Scientist: The target is the lasso peptide biosynthesis B2 protein from a Rhodanobacteraceae bacterium: MSKFKAKWQAWRALPVSERRQLLRLLMLLPMMHASLALAGYARTRRWCERLSDRPTWQRASAQDIDAARRLTELAAIAGRHGITQASCLRQALVVSTLLRRRGLDAKLQIGVQDDGETFGAHAWVAVDGVATDVPGIEIHHHPLSR

The starting binder is an antibody Fv: VH: EVQLVQSGPELKKPGASVKVSCKASGYTFTSYHINWVRQAPGQGLEWMGWISTYKGKPTYADDFKGRFVFSLDTSVSTAYLQISSLKAEDTAVYYCERLPYFENWGQGTLVTVSS VL: DIQVTQSPSSLSASVGDRVTITCITSTDEGFIWNWYQQKPGKVPKLLISGIDTLQPGVPSRFSGSGSGTDFTLTISSLQPEDVATYYCLQVLLNTFTFGQGTKVEIK

In silico complex, binder last:
């Protein structure tokens, strides 16, 4: 009872636009999971690129970077609370696709994350070279892709 | 040019200790961590653990908690692997490797433990 | 408790043959895979990182692929210089797990 009430109160405290984005993310993450399972990484990435391809990309403003970071945070929330838990790879695929559809040059990157205490596999999104999941100075992303 | 140069081969008796060195050059030592990998004769590669060259904190794989100790001397850009209470099954080539890109390996150090 | 199973343990093929080496993991959370080549008496050499990224200087006949829990190294046309033992490495949080290795020989 108290856990459900706390979740409902947190939900209602979100702006309406963020509630809509959360519902969208809660639907897209399982679809991404199914695509990865049935078609594999290479085909799934190609489909995401096709759905989000643009002739030109806009330069991201500071406000665009802040919005990208918020979308990344909402995708992490949806990944913890959805029908299936979603890996950072599935989150990064969805977030990069949505940001590209908004006209930003969002790139999926795969590699390792190092925060000085932990070292491990990570997938993230960069917009104009800025990682959207890293707010602090002490966290380093090291691409192994591209 | 990035290089990891390890100390020479060791012949030891059971119960002794050994300390393998891995001297780094061609880069800023504290910007990259050191991974340790073991390969027994005729066997596969086995991950032992890693040490943060920035914080000095080691992380050990479960099978290597105890007798295996990673350490550093940042003043000479060197990582160390110390093995105490040597057993015959510790006979192997020990590699150091620079993280995070997994491409720079030391030449390996053969440690032979026999009576 | 993470397990990586590499298969086959050995194989023998003719020059020009397509060779496939597979690693299967017990977790679908790991998506970073490295592949190494180790020739007799030599240190391991990184061929592929991050699922399918070919390292500089590695011939284009090598490729990596995979999805979910099955990850594959393919040599499209085996050459005599490809005689070696191949290892996969799964990269997880603070944990790295090697496959058992695959010895590749020429008939």
């Amino acid at each position: 009872m108290s856990k459900f009430k706390a979740k409902w109160q947190a939900w209602r405290a979100l702006p309406v636009s963020e509630r809509r984005q959360l519902l969208r993310l809660l639907m897209l993450l399982p679809m991404m999971h199914a695509s990865l399972a049935l078609a594999g990484y290479a085909r799934t990435r190609r489909w995401c690129e096709r759905l989000s391809d643009r002739p030109t990309w806009q330069r991201a403003s500071a406000q665009d970077i802040d919005a990208a970071r918020r979308l990344t945070e909402l995708a992490a929330i949806a990944g913890r609370h959805g029908i299936t838990q979603a890996s950072c790879l599935r989150q990064a695929l969805v977030v990069s696709t949505l940001l590209r559809r908004r006209g930003l040059d969002a790139k999926l990157q795969i590699g390792v994350q190092d925060d000085g205490e932990t070292f491990g596999a990570h997938a993230w999104v960069a917009v104009d070279g800025v990682a959207t999941d890293v707010p602090g100075i002490e966290i380093h992303h090291h691409p192994l892709s591209r | 040019e990035v290089q990891l140069v390890q100390s020479g081969p060791e012949l030891k008796k059971p119960g002794a200790s050994v300390k393998v060195s891995c001297k780094a050059s061609g880069y800023t030592f504290t910007s990259y961590h050191i991974n340790w990998v073991r390969q027994a004769p005729g066997q596969g590669l086995e991950w032992m653990g890693w040490i943060s060259t920035y914080k000095g904190k080691p992380t050990y794989a479960d099978d290597f908690k105890g007798r295996f100790v990673f350490s550093l001397d940042t003043s000479v850009s060197t990582a160390y692997l110390q093995i105490s209470s040597l057993k015959a099954e510790d006979t192997a080539v020990y590699y150091c490797e620079r993280l995070p890109y997994f491409e720079n390996w030391g030449q390996g150090t053969l440690v032979t433990v026999s009576s | 408790d993470i397990q990586v199973t590499q298969s086959p343990s050995s194989l023998s093929a003719s020059v020009g043959d397509r060779v496939t080496i597979t690693c299967i993991t017990s977790t679908d959370e790991g998506f970073i895979w490295n592949w190494y080549q180790q020739k007799p008496g030599k240190v391991p050499k990184l061929l592929i990182s991050g699922i399918d990224t070919l390292q500089p200087g590695v011939p284009s006949r090598f490729s990596g692929s995979g999805s979910g829990t099955d990850f594959t190294l393919t040599i499209s046309s085996l050459q005599p210089e490809d005689v070696a033992t191949y290892y996969c490495l799964q990269v997880l949080l603070n944990t790295f797990t090697f496959g058992q290795g695959t010895k590749v020989e020429i008939k």

Where does it sit?

Colleague: It covers the target's strands and loop from Ile110 to Ala123, the segment around His142 and Leu144, and the helical residues Tyr41, Cys88 and Leu89. Numbering is sequential along each chain, not by an antibody scheme. All structures and binding outcomes here are computed, not measured. Each mutant is compared with its parent, the best design so far.

Scientist: What happens with glutamine in place of heavy-chain Tyr101 and asparagine in place of light-chain Phe31?

Colleague: Tyr101, in CDR-H3, rests against target His142. Phe31, in CDR-L1, nestles among target Cys88, Leu89, Ile110 and Ala121 through Ala123. Predicted affinity is much lower, and no reliable pose emerges. Asparagine probably suits that largely nonpolar patch badly, though either mutation could be responsible.

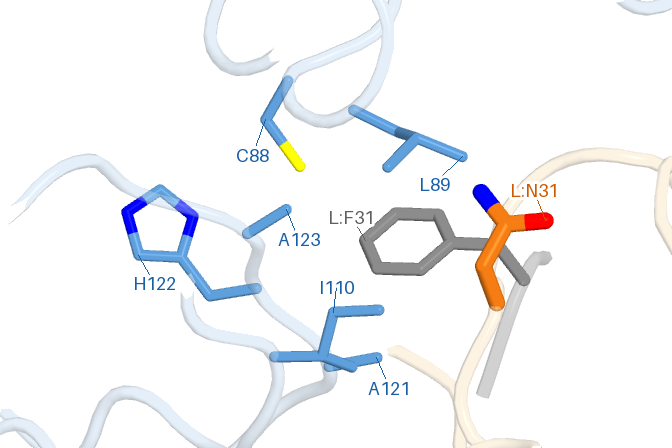
Asparagine (orange) in place of light-chain Phe31 (gray), with target residues including Leu89, Ile110 and Ala121 in blue. Dashes in these pictures mark polar contacts in a single prediction; some don't hold up in repeat predictions, and the text doesn't count them.

Scientist: And methionine in place of light-chain Gly50, with leucine in place of light-chain Phe96?

Colleague: Gly50, in CDR-L2, grazes target Ile110 and Leu144, while Phe96, in CDR-L3, meets target Phe119. This is a far poorer predicted binder. Its placement is uncertain, so crowding by methionine and lost aromatic packing are only guesses.

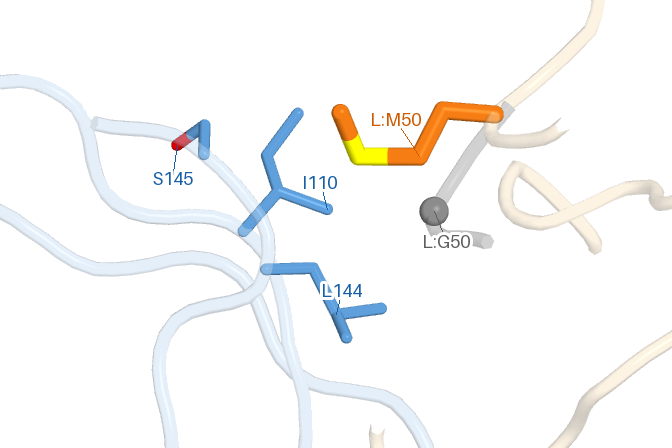
Methionine in place of light-chain Gly50, beside target Ile110, Leu144 and Ser145.

Scientist: What about asparagine in place of light-chain Asp28 and aspartate in place of light-chain Ser49?

Colleague: Asp28 brushes target His33. Ser49, in the framework, lies against target Leu144 and hydrogen-bonds to its backbone. The mutant underperforms in silico. Asn28 stays peripheral, and Asp49 loses the bond and most of the packing. A carboxylate may be unwelcome beside leucine.

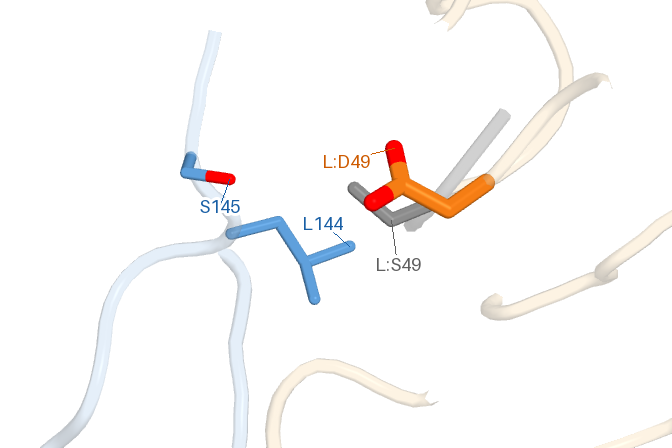
Aspartate in place of light-chain Ser49, near target Leu144 and Ser145.

Scientist: Tyrosine in place of heavy-chain Pro100, and isoleucine in place of light-chain Leu93?

Colleague: Pro100, in CDR-H3, contacts target Val112, Phe119 and His142. Leu93, in CDR-L3, skims target Thr118 through Gly120. The mutant is predicted to bind more tightly and becomes the parent. Tyr100 keeps proline's partners and adds packing and a hydrogen bond with target Asp114, while Ile93 settles against target Gly120. Either closer fit could explain the gain.

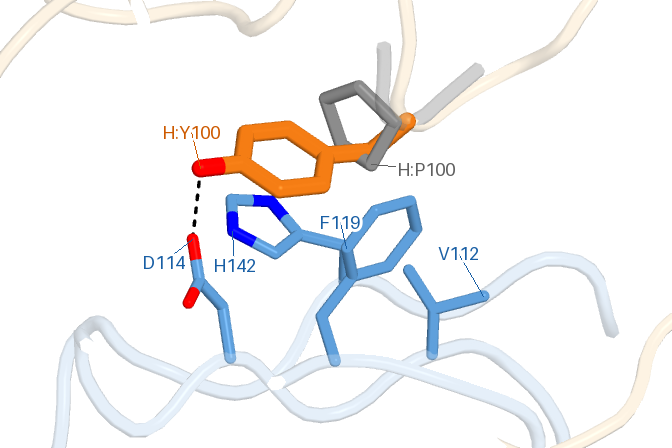
Tyrosine in place of heavy-chain Pro100, among target Val112, Asp114, Phe119 and His142.

Scientist: How about arginine in place of heavy-chain His33 and leucine in place of light-chain Ile32?

Colleague: That histidine, in CDR-H1, hydrogen-bonds to target Asp114 and touches Phe119. Ile32, in CDR-L1, covers target Ile110, Gly111 and Ala121. Predicted affinity is higher, and both mutations carry forward. Arg33 forms a salt bridge with Asp114, and Leu32 also reaches target Leu144. Elsewhere, heavy-chain Glu103 pairs with target Arg146. Charge pairing and broader nonpolar contact may both contribute.

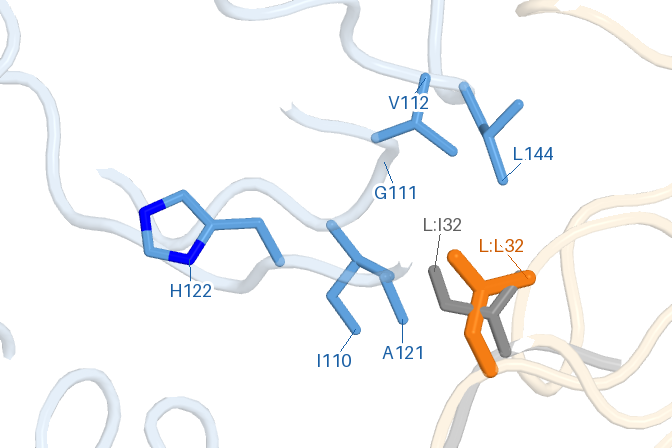
Leucine in place of light-chain Ile32, with target Ile110, Gly111, Ala121 and Leu144.

Scientist: Isoleucine in place of heavy-chain Phe102, with leucine in place of light-chain Asn94?

Colleague: Phe102 spans target Val112 and Leu144. Asn94 bonds to the backbone of target Phe119 through both its backbone and its side chain. The mutant is predicted to bind much more weakly. Ile102 makes no lasting contact, and Leu94 keeps only the backbone bond. The ring's reach and the amide's bond are probably both missed.

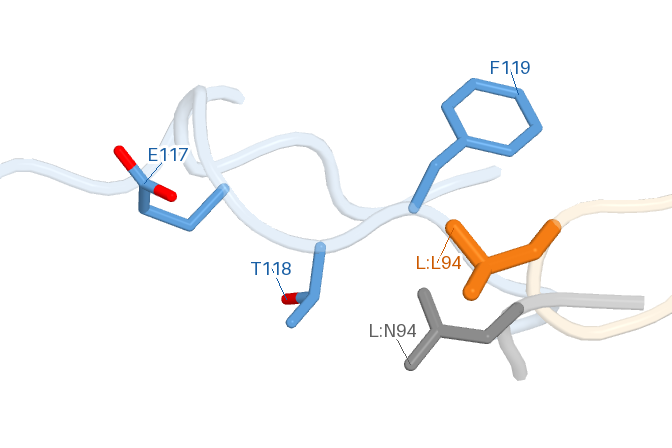
Leucine in place of light-chain Asn94, alongside target Glu117, Thr118 and Phe119.

Scientist: Suppose isoleucine in place of heavy-chain Phe102 comes with arginine in place of heavy-chain Tyr101.

Colleague: Together those rings cover target Val112, His142 and Leu144. The result is a poorer predicted binder. Arg101 bonds to the backbone of target Ser145, but Ile102 again loses touch. The new polar contact apparently cannot repay the lost packing.

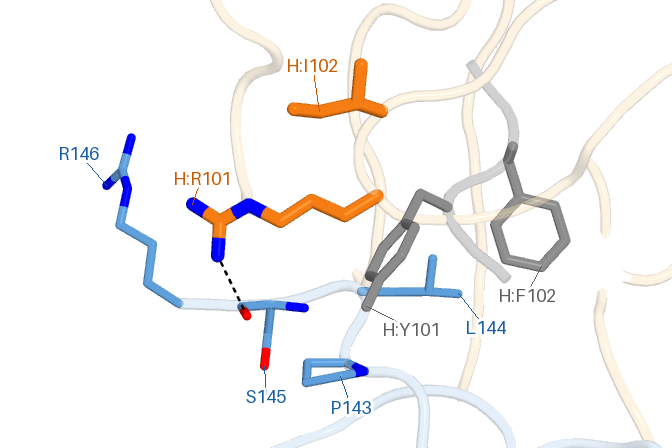
Arginine and isoleucine in place of heavy-chain Tyr101 and Phe102, near target Pro143 through Arg146, with the old binder laid onto the new pose.

Scientist: What of isoleucine in place of heavy-chain Arg33 and tryptophan in place of light-chain Phe31?

Colleague: Arg33 engages target Asp114 and Phe119, and Phe31 occupies the patch around target Leu89. Predicted affinity is far lower. The pose shifts, the salt bridge goes, and heavy-chain Tyr100 loses its bond to Asp114. Trp31 no longer meets target Cys88. Lost charge, excess bulk or both may be the cause.

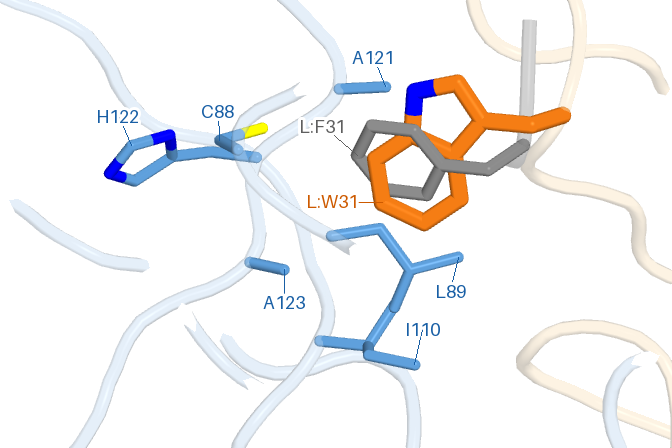
Tryptophan in place of light-chain Phe31, with target Cys88, Leu89, Ile110 and His122.

Scientist: Tyrosine in place of heavy-chain Lys55, and proline back in place of heavy-chain Tyr100?

Colleague: Lys55, in CDR-H2, just reaches target Gly116. Tyr100 contacts target Val112, Asp114, Phe119 and His142. Predicted affinity is about unchanged, so the parent stays. Tyr55 remains marginal, and Pro100 keeps every partner but Asp114. This suggests that tyrosine's hydrogen bond is dispensable here, unless the other mutation compensates.

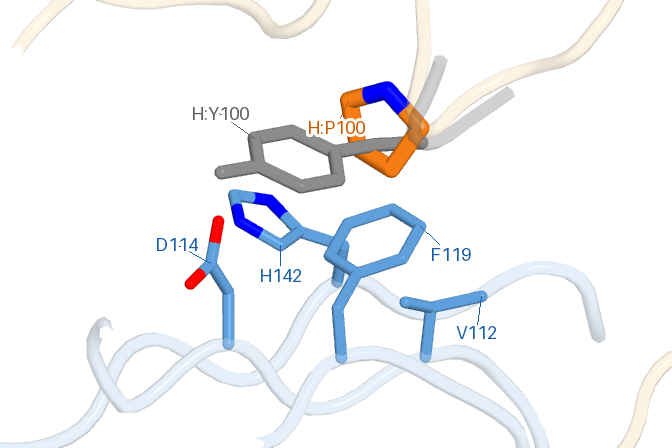
Proline in place of heavy-chain Tyr100, among target Val112, Asp114, Phe119 and His142.

Scientist: And histidine in place of light-chain Asp28, with tryptophan in place of light-chain Asn94?

Colleague: Asp28 lightly touches target His33 and Arg90, and Asn94 holds the backbone of target Phe119. This mutant underperforms badly in silico. His28 has no stable partner. Trp94 leans on target Glu117 and Thr118 but, like leucine, loses the side-chain bond, which again points to the amide.

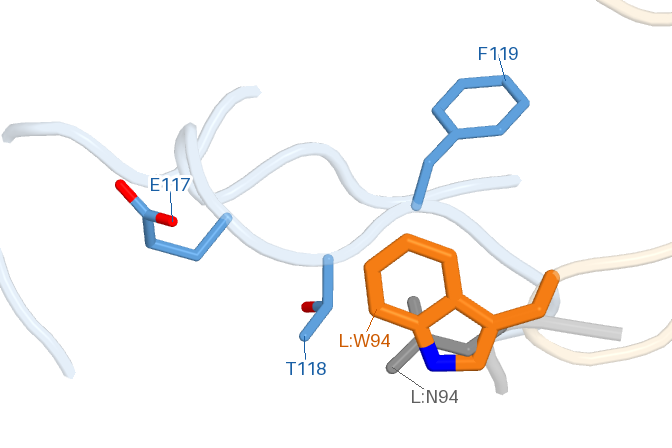
Tryptophan in place of light-chain Asn94, beside target Glu117, Thr118 and Phe119.

Scientist: Alanine in place of heavy-chain Tyr101, plus tryptophan in place of light-chain Ile51?

Colleague: Tyr101 meets target His142, and Ile51, in CDR-L2, meets target Tyr41. The mutant is predicted to bind more weakly. Ala101 gives up His142. Trp51 still contacts Tyr41, but that residue's backbone bond with light-chain Gly66 disappears. Alanine may be too short and tryptophan too bulky.

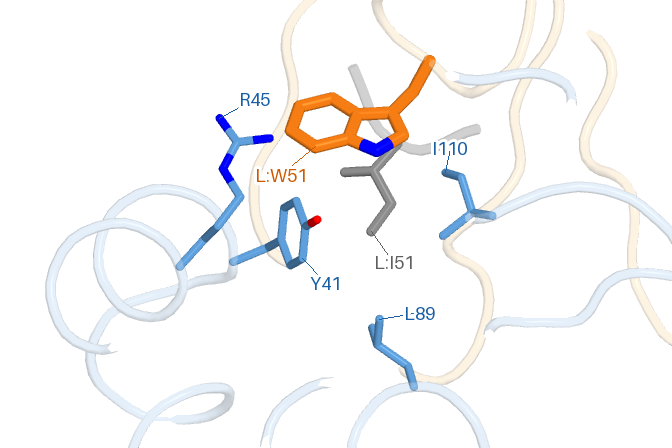
Tryptophan in place of light-chain Ile51, near target Tyr41, Arg45, Leu89 and Ile110.

Scientist: What follows from proline in place of light-chain Phe31 and alanine in place of light-chain Asp52?

Colleague: Phe31 fills its nonpolar patch, while Asp52 grazes target Tyr41. It is a much poorer predicted binder. Ala52 sits against Tyr41, but Pro31 misses target Leu89 and Ile110, and light-chain Leu92 loses its backbone bond to target Ala121. Proline probably underfills the patch.

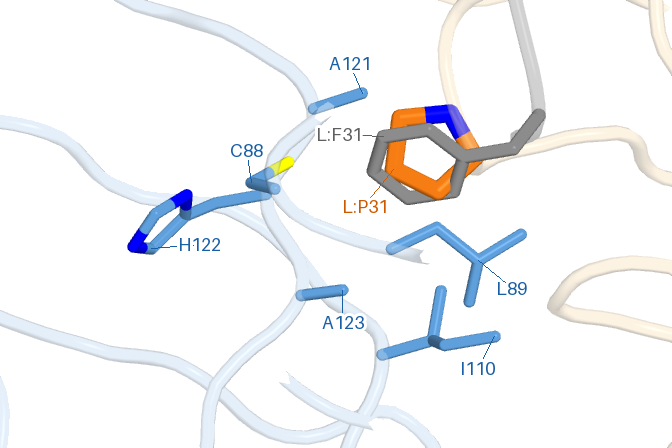
Proline in place of light-chain Phe31, with target Cys88, Leu89, Ile110 and Ala121.

Scientist: And that same alanine in place of light-chain Asp52, with serine in place of light-chain Gly50?

Colleague: Both original residues make only faint contact, Asp52 with target Tyr41 and Gly50 with target Ile110 and Leu144. Predicted affinity is much lower. Ser50 now presses on Ile110, and light-chain Leu32 loses it. These contacts hardly explain so large a drop, though glycine may permit a needed loop shape.

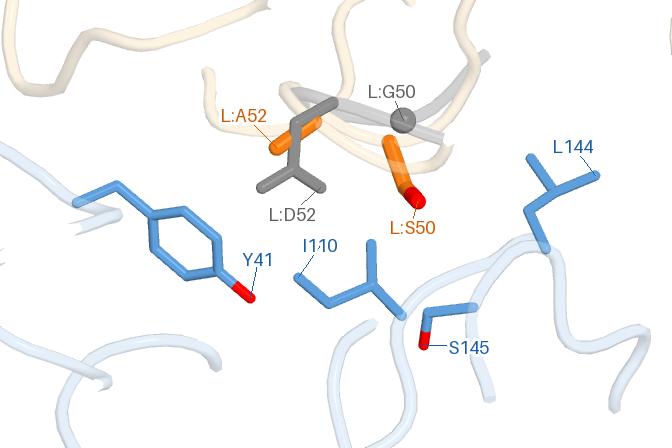
Serine and alanine in place of light-chain Gly50 and Asp52, near target Tyr41, Ile110 and Leu144.

Scientist: Phenylalanine in place of heavy-chain Leu99, with glutamate in place of heavy-chain Tyr100?

Colleague: Both original residues touch target Phe119, and Tyr100 also meets target Val112, Asp114 and His142. The pair underperforms in silico. Phe99 takes up target Val112 and Leu144, which heavy-chain Phe102 loses, and Glu100 merely brushes Leu144. The rings may compete for space, and Asp114 may repel glutamate.

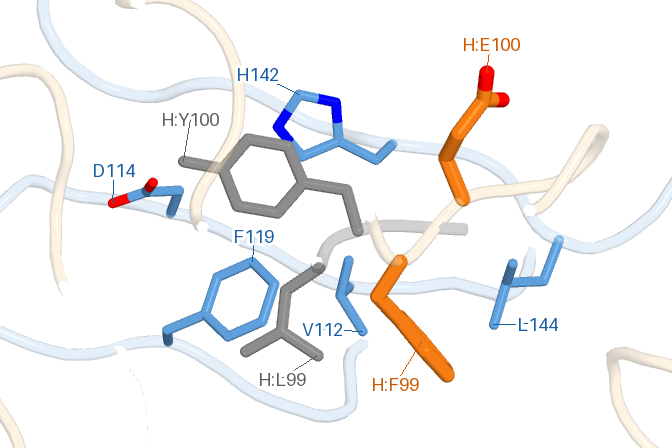
Phenylalanine and glutamate in place of heavy-chain Leu99 and Tyr100, with target Val112, Asp114, Phe119 and Leu144.

Scientist: What about lysine in place of heavy-chain Tyr100 and leucine in place of light-chain Phe31?

Colleague: Those rings cover the target patches around Phe119 and Leu89, respectively. The mutant is predicted to bind far more weakly. Lys100 only skims target His142 and Leu144, with no salt bridge to Asp114. Leu31 loses target Cys88, and light-chain Leu32 loses target Ile110 and Gly111. Looser packing at both patches seems likely.

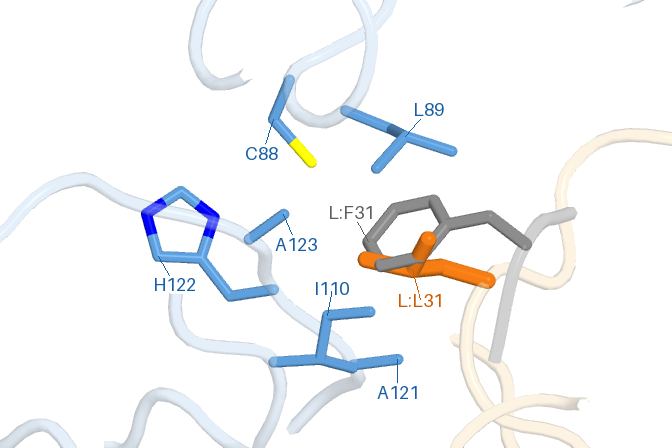
Leucine in place of light-chain Phe31, among target Cys88, Leu89, Ile110 and Ala123.

Scientist: Threonine in place of heavy-chain Tyr100, and glycine in place of light-chain Asp52?

Colleague: Tyr100 spans target Val112, Asp114, Phe119 and His142, while Asp52 borders target Tyr41. Predicted affinity is lower. Thr100 keeps only His142, Gly52 has no lasting contact, and light-chain Gly66 loses its bond to Tyr41. Unlike proline, threonine abandons Val112 and Phe119, which may explain the difference.

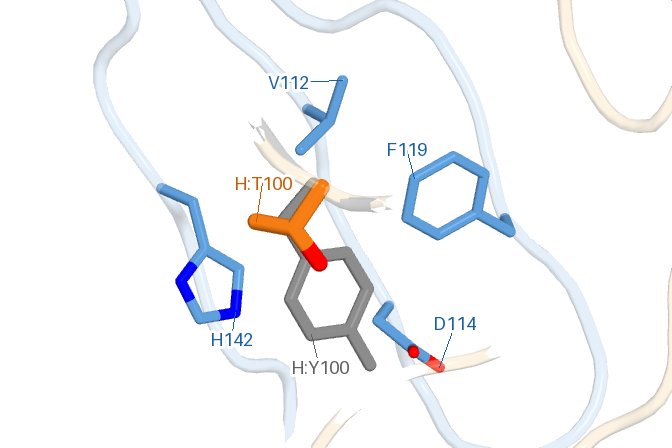
Threonine in place of heavy-chain Tyr100, with target Val112, Asp114, Phe119 and His142.

Scientist: Phenylalanine in place of heavy-chain Tyr101, with serine in place of light-chain Asp28?

Colleague: Tyr101 rests on target His142, and Asp28 grazes target His33 and Arg90. This is a poorer predicted binder. Phe101 only brushes target His142 through Leu144, Ser28 loses contact, and the salt bridge to target Arg146 goes. The hydroxyl may help position the ring, but its effect is not isolated.

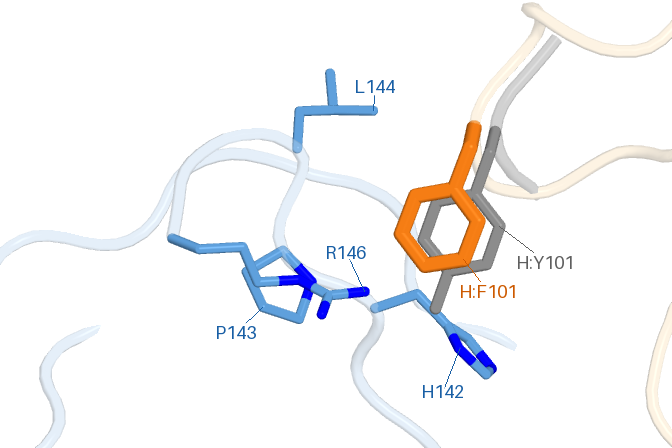
Phenylalanine in place of heavy-chain Tyr101, near target His142, Pro143, Leu144 and Arg146.

Scientist: Which design is best overall?

Colleague: It has arginine in place of heavy-chain His33, tyrosine in place of heavy-chain Pro100, leucine in place of light-chain Ile32 and isoleucine in place of light-chain Leu93. It is a far better predicted binder than the start, with a confidently modelled interface.

Its sequence is: VH: EVQLVQSGPELKKPGASVKVSCKASGYTFTSYRINWVRQAPGQGLEWMGWISTYKGKPTYADDFKGRFVFSLDTSVSTAYLQISSLKAEDTAVYYCERLYYFENWGQGTLVTVSS VL: DIQVTQSPSSLSASVGDRVTITCITSTDEGFLWNWYQQKPGKVPKLLISGIDTLQPGVPSRFSGSGSGTDFTLTISSLQPEDVATYYCLQVLINTFTFGQGTKVEIK

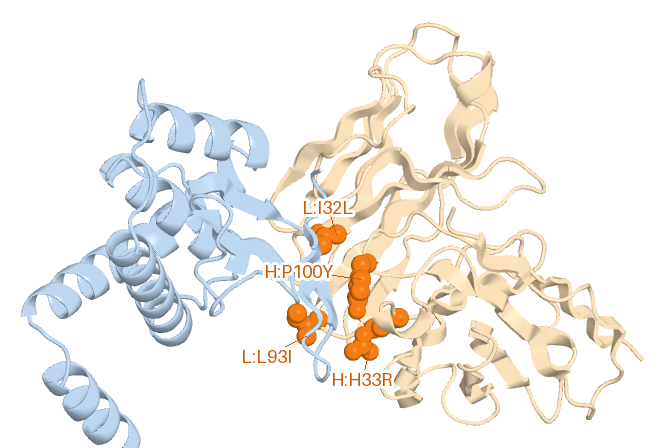
The final complex, with the target pale blue, the binder pale orange and side chains that differ from the start as orange spheres.

Scientist: So what does this target want from a binder?

Colleague: The mutations come in pairs, so preferences at single positions are inferences. In the light chain, the predictions favor phenylalanine at 31 and leucine at 32 over the nonpolar surface around target Ile110, and asparagine at 94 to bond with the backbone of target Phe119. They also favor keeping light-chain Ser49 and Gly50 small and uncharged.

In the heavy chain, they favor arginine at 33 opposite target Asp114, and tyrosine or perhaps proline at 100 against target Val112 and Phe119. Heavy-chain Tyr101 and Phe102 supply rings for target His142 and Leu144, while heavy-chain Glu103 pairs with target Arg146.

They disfavor resizing light-chain Phe31, adding a side chain at light-chain 50, placing a charged or small polar residue at heavy-chain 100, and trading the amide at light-chain 94 for bulk. Even light-chain Asp28 and Asp52 deserve caution: their contacts are faint, yet every mutant that replaces either underperforms in silico.